# Nanobody substitutions against a Neisseria periplasmic protein

Target, a periplasmic protein from Neisseria sp. 3986 (possibly one domain of it): MKKTFTALLISAAAASPLAMAKDVNIAENTSGLPAAQVENIARAAMALGAKEPLVIQKSADGVRISGSDSAVCQVKLSQDANPKILNVSCKK

Starting nanobody (VHH): QVQLAETGGGLVQPGGARTLSCAASESDFRSIIMGWYRQAPGKPRELVAEIARNGNTNYGDSLKGRFTISRDNAANTVNLQMNNLAPEDTALYYCNALLFKRGDIRDYWGQGTQVTVSS

Modelled complex:
Amino acid sequence: MKKTFTALLISAAAASPLAMAKDVNIAENTSGLPAAQVENIARAAMALGAKEPLVIQKSADGVRISGSDSAVCQVKLSQDANPKILNVSCKK
Amino acid sequence: QVQLAETGGGLVQPGGARTLSCAASESDFRSIIMGWYRQAPGKPRELVAEIARNGNTNYGDSLKGRFTISRDNAANTVNLQMNNLAPEDTALYYCNALLFKRGDIRDYWGQGTQVTVSS
């Protein structure tokens, strides 16, 4: 049901990574999450204070994002076949 | 379904000022980032300003000093104060939000509000 959104994105093929305000530097990503979701999680972590490069790792109940400045964000995921984000929290 | 409502666009004279406002239409969400992008004819969309829920701000490189972003967390709104406007600021201004909603973090865009600086 969401293929129409994908088609609109294809029509804007001139939208390169340079058209965005900034790219997120992710040194490692072992989360297994879709790339768009990883990008949004990384943007959230950086906006909340994590510094590049980021390390994104699978954890027992979700995903952990670590910044170079010891900032850590935890993304808690549901345990079903299509995991949903239950919470995002960050500590310095 | 989240809708972002932009207000404050319109026609303004060079050297003038204008405030853009953006409000999210739903109460059952938590915004992480709210902000503004703009797109002038023939140019790529560019960041104007963004503000995180903890108050951190980020501005486009060429726009600092003239534009100020602020956030009202209770009203879940973001305002862009634009001063000393020039014809180069003529663009469609889009509200953008990164929101935590329904078990996901998603990127939302308004339909845009036109700001036209007449020469």

The site combines a helical face of the target (Gln37, Asn40, Ile41, Arg43, Ala44, Ala47, Leu48) with a loop and strand running from Lys84 to Val88. The binder's CDR1 and CDR2 sit around the Ala47 end of that face, while CDR3 spans the Asn40 end and the target's Ile85 segment. Numbering is sequential along each chain and follows no antibody scheme. Every structure and binding outcome here is computed rather than measured.

## 1. G103M, I105T and R106Y

These three CDR3 substitutions together are predicted to diminish binding. In the starting binder, Gly103 forms a backbone-to-backbone hydrogen bond with target Ile85, Ile105 rests against target Asn40, Ile85 and Val88, and Arg106 only grazes the surface. The variant cannot be placed reliably. Losing glycine's flexibility or isoleucine's hydrophobic bulk could each be responsible.

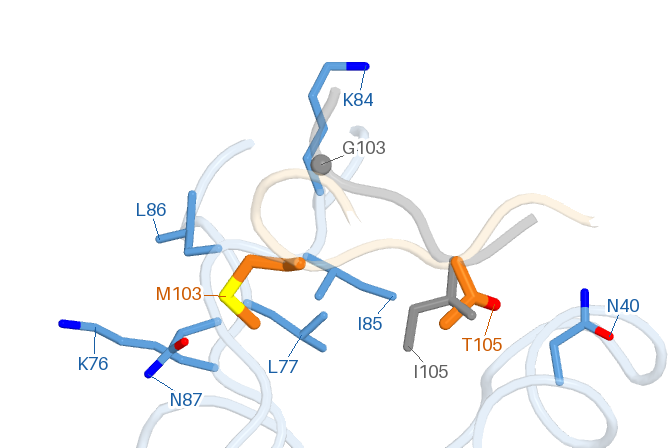
I105T and G103M overlaid on the earlier pose, with old side chains gray, new ones orange and target residues, including Asn40 and Ile85, blue. Each close-up shows one of several predicted models, with close polar atoms joined by dashes; the description keeps to bonds found in a majority of the models.

## 2. I33M, L98F and D107V

With I33M in CDR1 and L98F and D107V in CDR3, the nanobody is predicted to bind more weakly. All three original side chains meet target Arg43: Ile33 and Leu98 by packing, Asp107 through a salt bridge. Valine cannot keep that charge pairing, and the other two change shape against the helix, but no dependable pose emerges to show what matters.

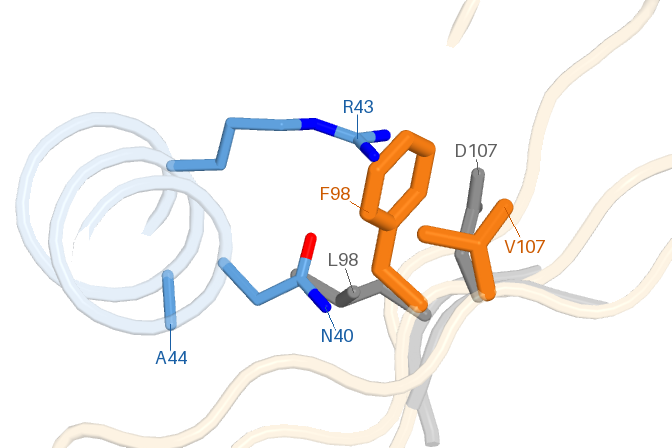
L98F and D107V overlaid on the earlier pose, beside target Asn40, Arg43 and Ala44.

## 3. R30L, G103I and D104T

Combining R30L in CDR1 with G103I and D104T in CDR3 is predicted to diminish binding. Beforehand, binder Arg30 has no stable partner, while Gly103 and Asp104 hydrogen-bond to target Ile85 and Gln37, respectively. The variant's placement is uncertain. Two adjacent beta-branched residues may restrict the loop shape that these bonds need.

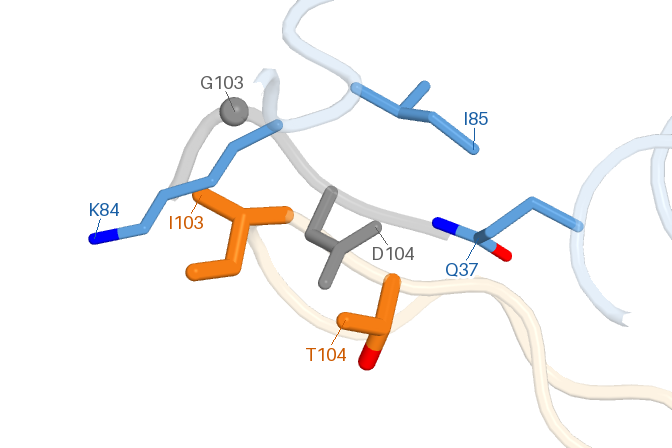
G103I and D104T with target Gln37, Lys84 and Ile85.

## 4. A52L and D104T

The variant carrying A52L in CDR2 and D104T in CDR3 is predicted to bind more weakly. Binder Ala52 lies against target Ala47, where leucine may be too large, and threonine may not reproduce the bond from Asp104 to target Gln37. With no trustworthy pose and neither substitution tested alone, both explanations stay open.

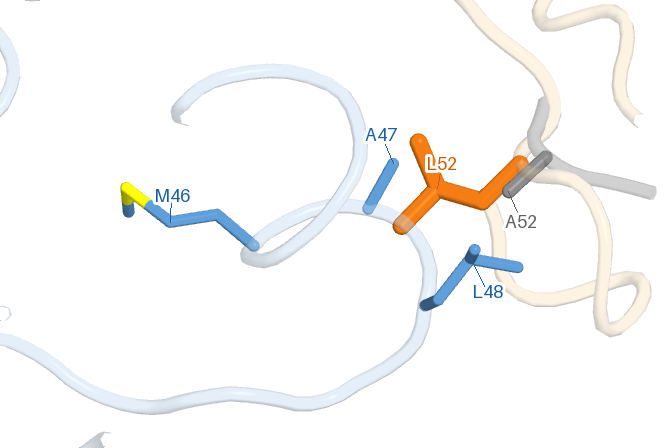
A52L overlaid on the earlier pose, near target Met46, Ala47 and Leu48.

## 5. L98E

On its own, L98E in CDR3 is predicted to diminish binding. Binder Leu98 covers target Asn40, Arg43 and Ala44, whereas the glutamate variant finds no convincing position. Despite the nearby arginine, stripping water from a carboxylate at this packed spot probably costs more than a charge pair could repay.

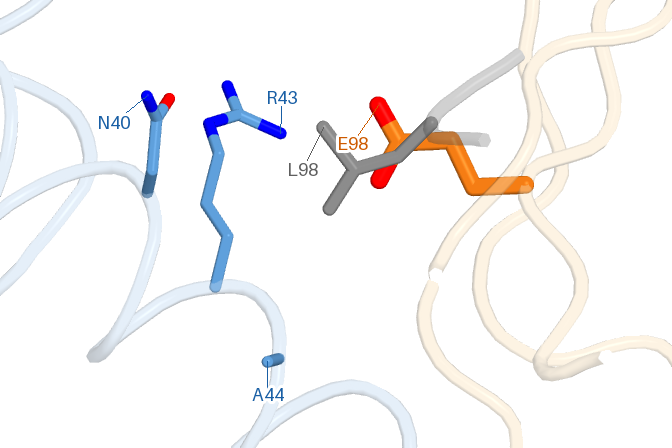
L98E with target Asn40, Arg43 and Ala44.

## 6. N54K

The CDR2 variant N54K is predicted to bind more weakly. Binder Asn54 leans on target Leu48 and hydrogen-bonds to its backbone. A long, charged lysine plausibly cannot match the short amide's geometry, though the new complex is too uncertain to confirm this.

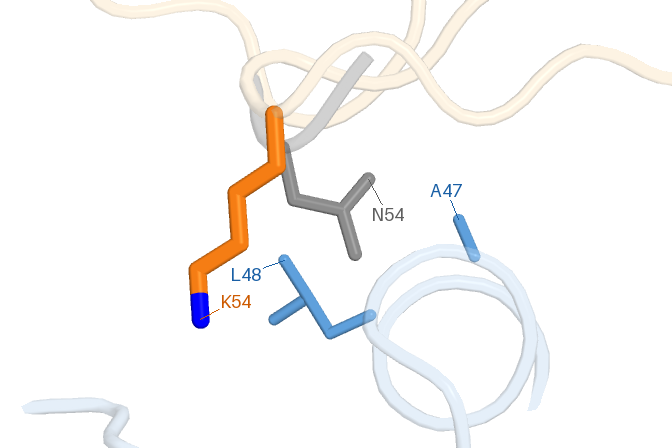
N54K beside target Ala47 and Leu48.

## 7. F100W

F100W in CDR3 leaves predicted binding about the same. Tryptophan lies across target Ile85, Leu86 and Asn87 just as phenylalanine does, so the larger ring finds no new partner. The starting nanobody remains the best design so far.

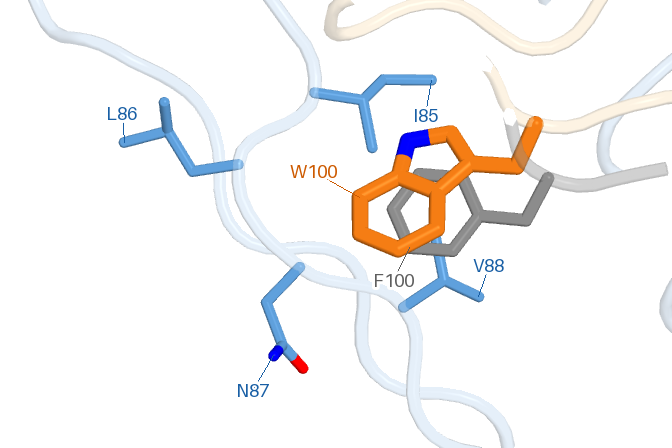
F100W with target Ile85 through Val88.

## 8. D107Y

D107Y in CDR3 is predicted to boost binding. The salt bridge to target Arg43 gives way to tyrosine packing against both Arg43 and Asn40. The pose shifts, and binder Ile33 and Leu98 lose contact with that arginine. A broad ring against these side chains may be worth more than a charge pair that competes with water. This variant becomes the best design so far.

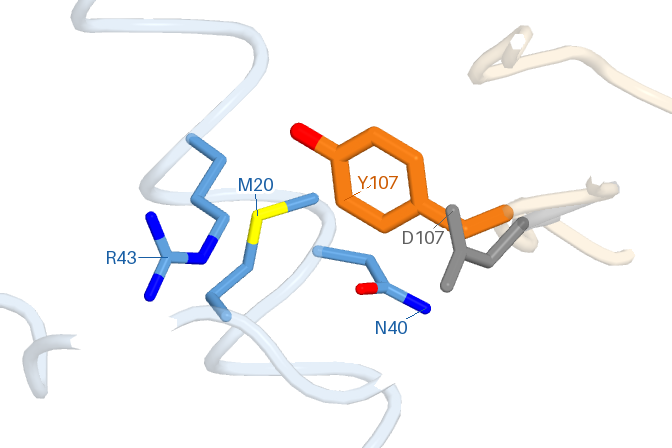
D107Y with target Met20, Asn40 and Arg43.

## 9. I105L

With I105L added in CDR3, the design is predicted to bind more tightly. Leucine keeps the backbone hydrogen bond and packing with target Asn40 but trades target Ile85 for Ile41. Binder Asp104 also loses its bond to target Gln37. Branching farther from the backbone may fit the same hydrophobic volume better against the helix. I105L is carried forward with D107Y.

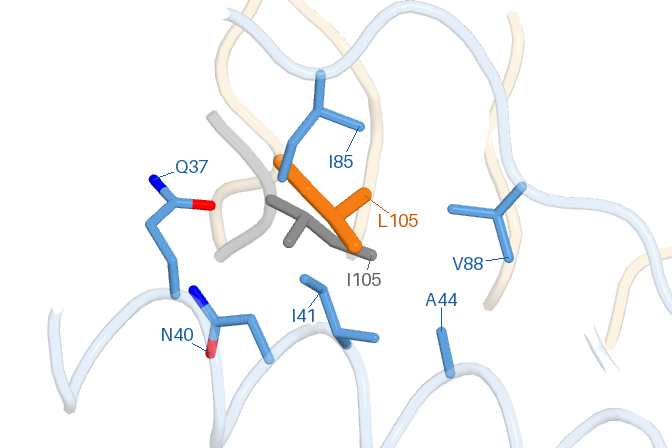
I105L among target residues including Asn40, Ile41 and Ile85.

## 10. F100E, R106N and Y107W

Against the best design so far, this CDR3 trio is predicted to diminish binding. Binder Phe100 packs against target Ile85 and Asn87, but glutamate merely brushes Ile85. Position 106 stays peripheral. Binder Trp107 retains target Arg43 and hydrogen-bonds to Asn40, giving up tyrosine's packing with Asn40 and Met20.

The pose moves, and new contacts, including a salt bridge from binder Asp104 to target Lys84, do not compensate. Lost hydrophobic cover at position 100 is one possible cause, though it is not isolated.

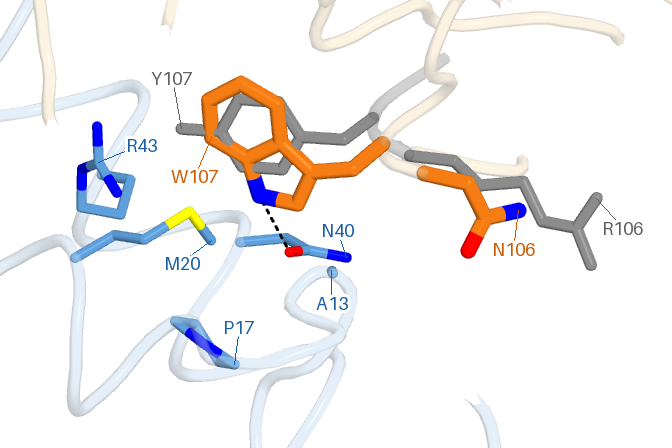
Y107W and R106N near target Met20, Asn40 and Arg43.

## 11. D104Q

Predicted binding is essentially unchanged by D104Q in CDR3. Glutamine settles against target Gln37, which aspartate now hardly reaches. Removing the charge and adding this contact apparently brings little net benefit, and the substitution is not kept.

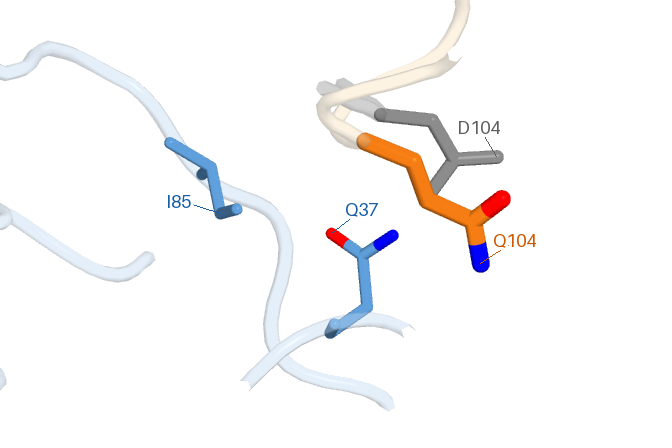
D104Q with target Gln37 and Ile85.

## 12. G103W

The CDR3 variant G103W is predicted to bind more weakly. Tryptophan gains packing against target Leu86, but the backbone bond to target Ile85 disappears. The binder repositions, and its Tyr107 leaves target Met20. Glycine probably permits the close approach of the two backbones, consistent with the weaker predictions for the combinations containing G103M and G103I.

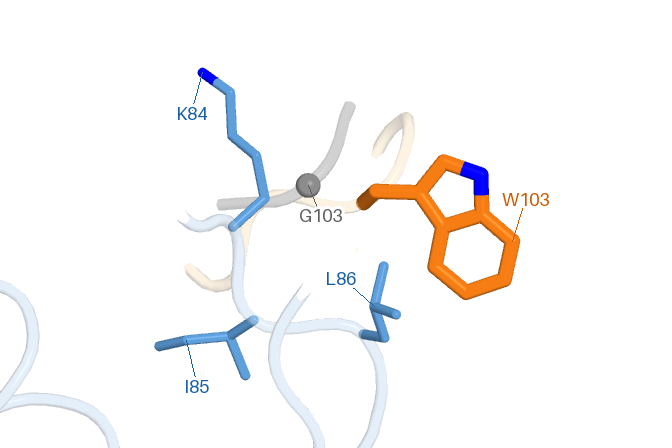
G103W beside target Lys84, Ile85 and Leu86.

## 13. F100L and D104L

Together, F100L and D104L in CDR3 are predicted to boost binding greatly. Binder Leu100 keeps target Ile85 while releasing Asn87, and Leu104 makes fuller contact with target Gln37 than aspartate does. Elsewhere, binder Leu105 now reaches target Ile85, and binder Trp109 meets target Met20.

The leucines may form a better-fitting hydrophobic surface between the helix and the Ile85 segment. Contact with Gln37 alone seems insufficient, since D104Q also provides it, but neither substitution can be credited separately. Both join the best design so far.

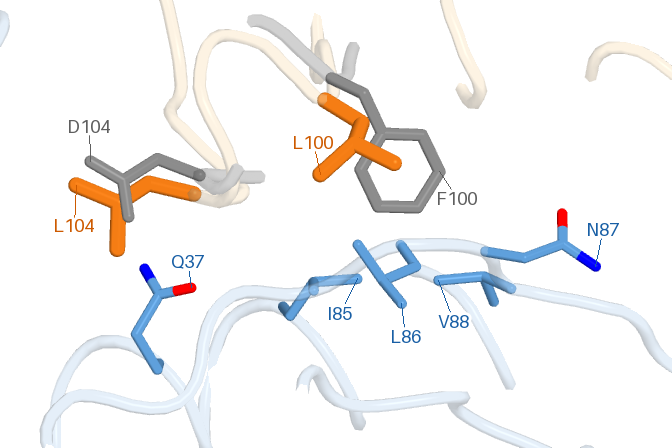
F100L and D104L with target Gln37 and Ile85 through Val88.

## 14. S31A, R53I and R102G

With S31A in CDR1, R53I in CDR2 and R102G in CDR3, the nanobody is predicted to bind more tightly. Binder Arg53, by now hydrogen-bonded to the backbone of target Val88, becomes an isoleucine that just skims target Leu48. Position 31 still has no lasting contact, and position 102 still only grazes target Lys84.

Binder Arg30 gains a hydrogen bond to target Asn87, while binder Ile32 loses target Val88. These contacts do not clearly explain the gain. All three substitutions are kept.

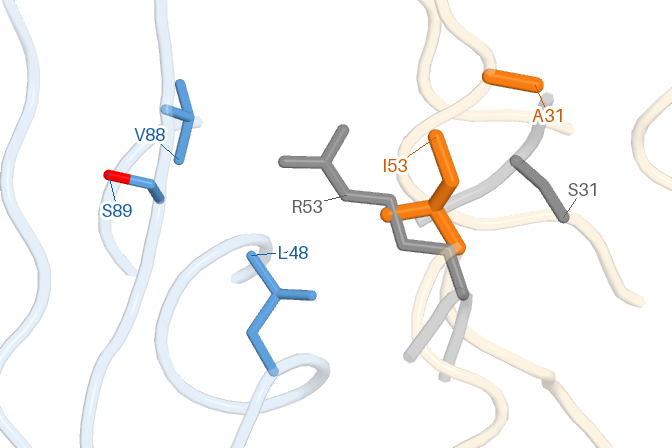
R53I and S31A with target Leu48, Val88 and Ser89.

## 15. N54M and N56T

The CDR2 pair N54M and N56T is predicted to diminish binding sharply. Binder Asn54 hydrogen-bonds to the target backbone at Leu48, and Asn56 does so at Ala47 and Leu48. Neither replacement holds a steady contact, and the pose changes. The two amides appear to anchor CDR2 at the end of the helix, in agreement with N54K, although Asn56 is not tested alone.

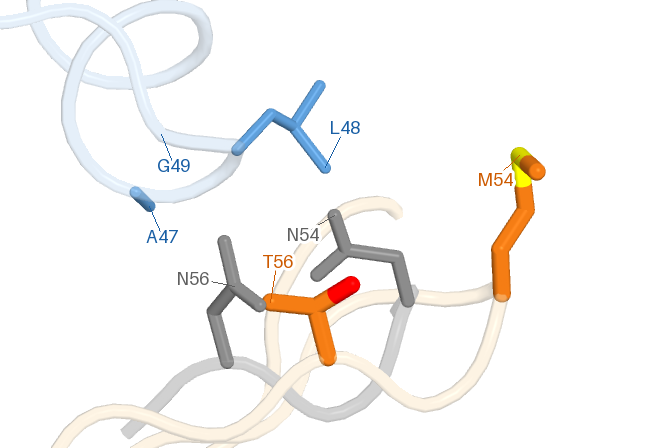
N54M and N56T beside target Ala47, Leu48 and Gly49.

## 16. L98F

Carrying L98F in CDR3 as its only new substitution, the variant is predicted to bind far more weakly. Phenylalanine touches target Asn40 and Ala44 as leucine does, but the binder shifts. Its Arg30 loses the bond to target Asn87, its Leu105 loses a backbone bond to target Gln37, and its Tyr107 comes off target Asn40. The ring probably acts as a wedge, keeping local contacts while disturbing those around it. Leu98 stays.

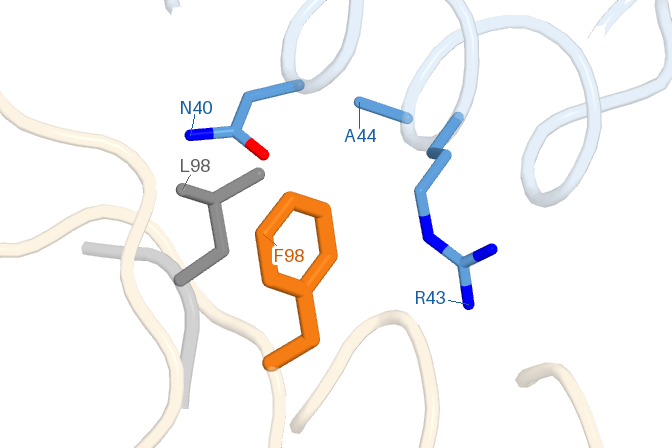
L98F with target Asn40, Arg43 and Ala44.

## The final design

The overall best is variant 14: QVQLAETGGGLVQPGGARTLSCAASESDFRAIIMGWYRQAPGKPRELVAEIAINGNTNYGDSLKGRFTISRDNAANTVNLQMNNLAPEDTALYYCNALLLKGGLLRYYWGQGTQVTVSS

It carries S31A, R53I, F100L, R102G, D104L, I105L and D107Y. Its interface is modelled with confidence, and it is predicted to bind far more tightly than the starting nanobody.

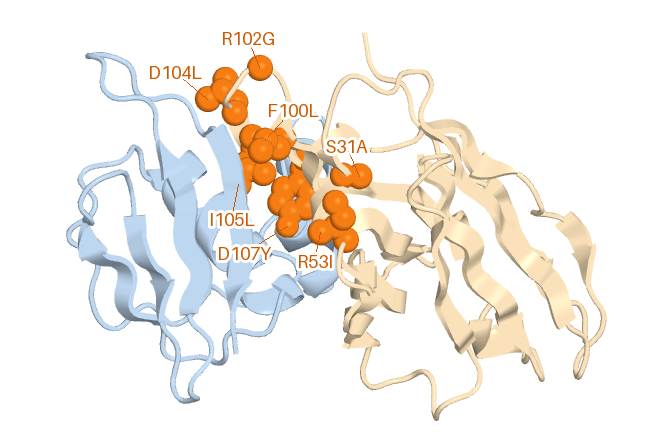
The final complex, with the target pale blue, the binder pale orange and side chains that differ from the start as orange spheres.

## What this target wants from a binder

The predictions favor a CDR3 rich in medium-sized hydrophobic side chains: Leu98 against target Asn40 and Ala44, Leu105 against target Asn40, Ile41 and Ile85, and the pair Leu100 and Leu104 against target Ile85 and Gln37. At binder position 107, they prefer tyrosine packed against target Arg43 to aspartate forming a salt bridge with it.

They also favor keeping the hydrogen bonds that involve backbone, from binder Gly103 to target Ile85, from Leu105 to target Gln37 and Asn40, and from the short amides Asn54 and Asn56 to the end of the target helix. Binder Ile32, Ile33 and Ala52 cover the helix's alanines in the final model, and Arg30 bonds to the target strand, though their separate contributions are untested.

The models argue against glutamate or phenylalanine at binder position 98, bulk at 103, and replacing the CDR2 asparagines. Larger rings bring no automatic gain, and a side chain seems to help most when it fits the surface and leaves these backbone bonds in place.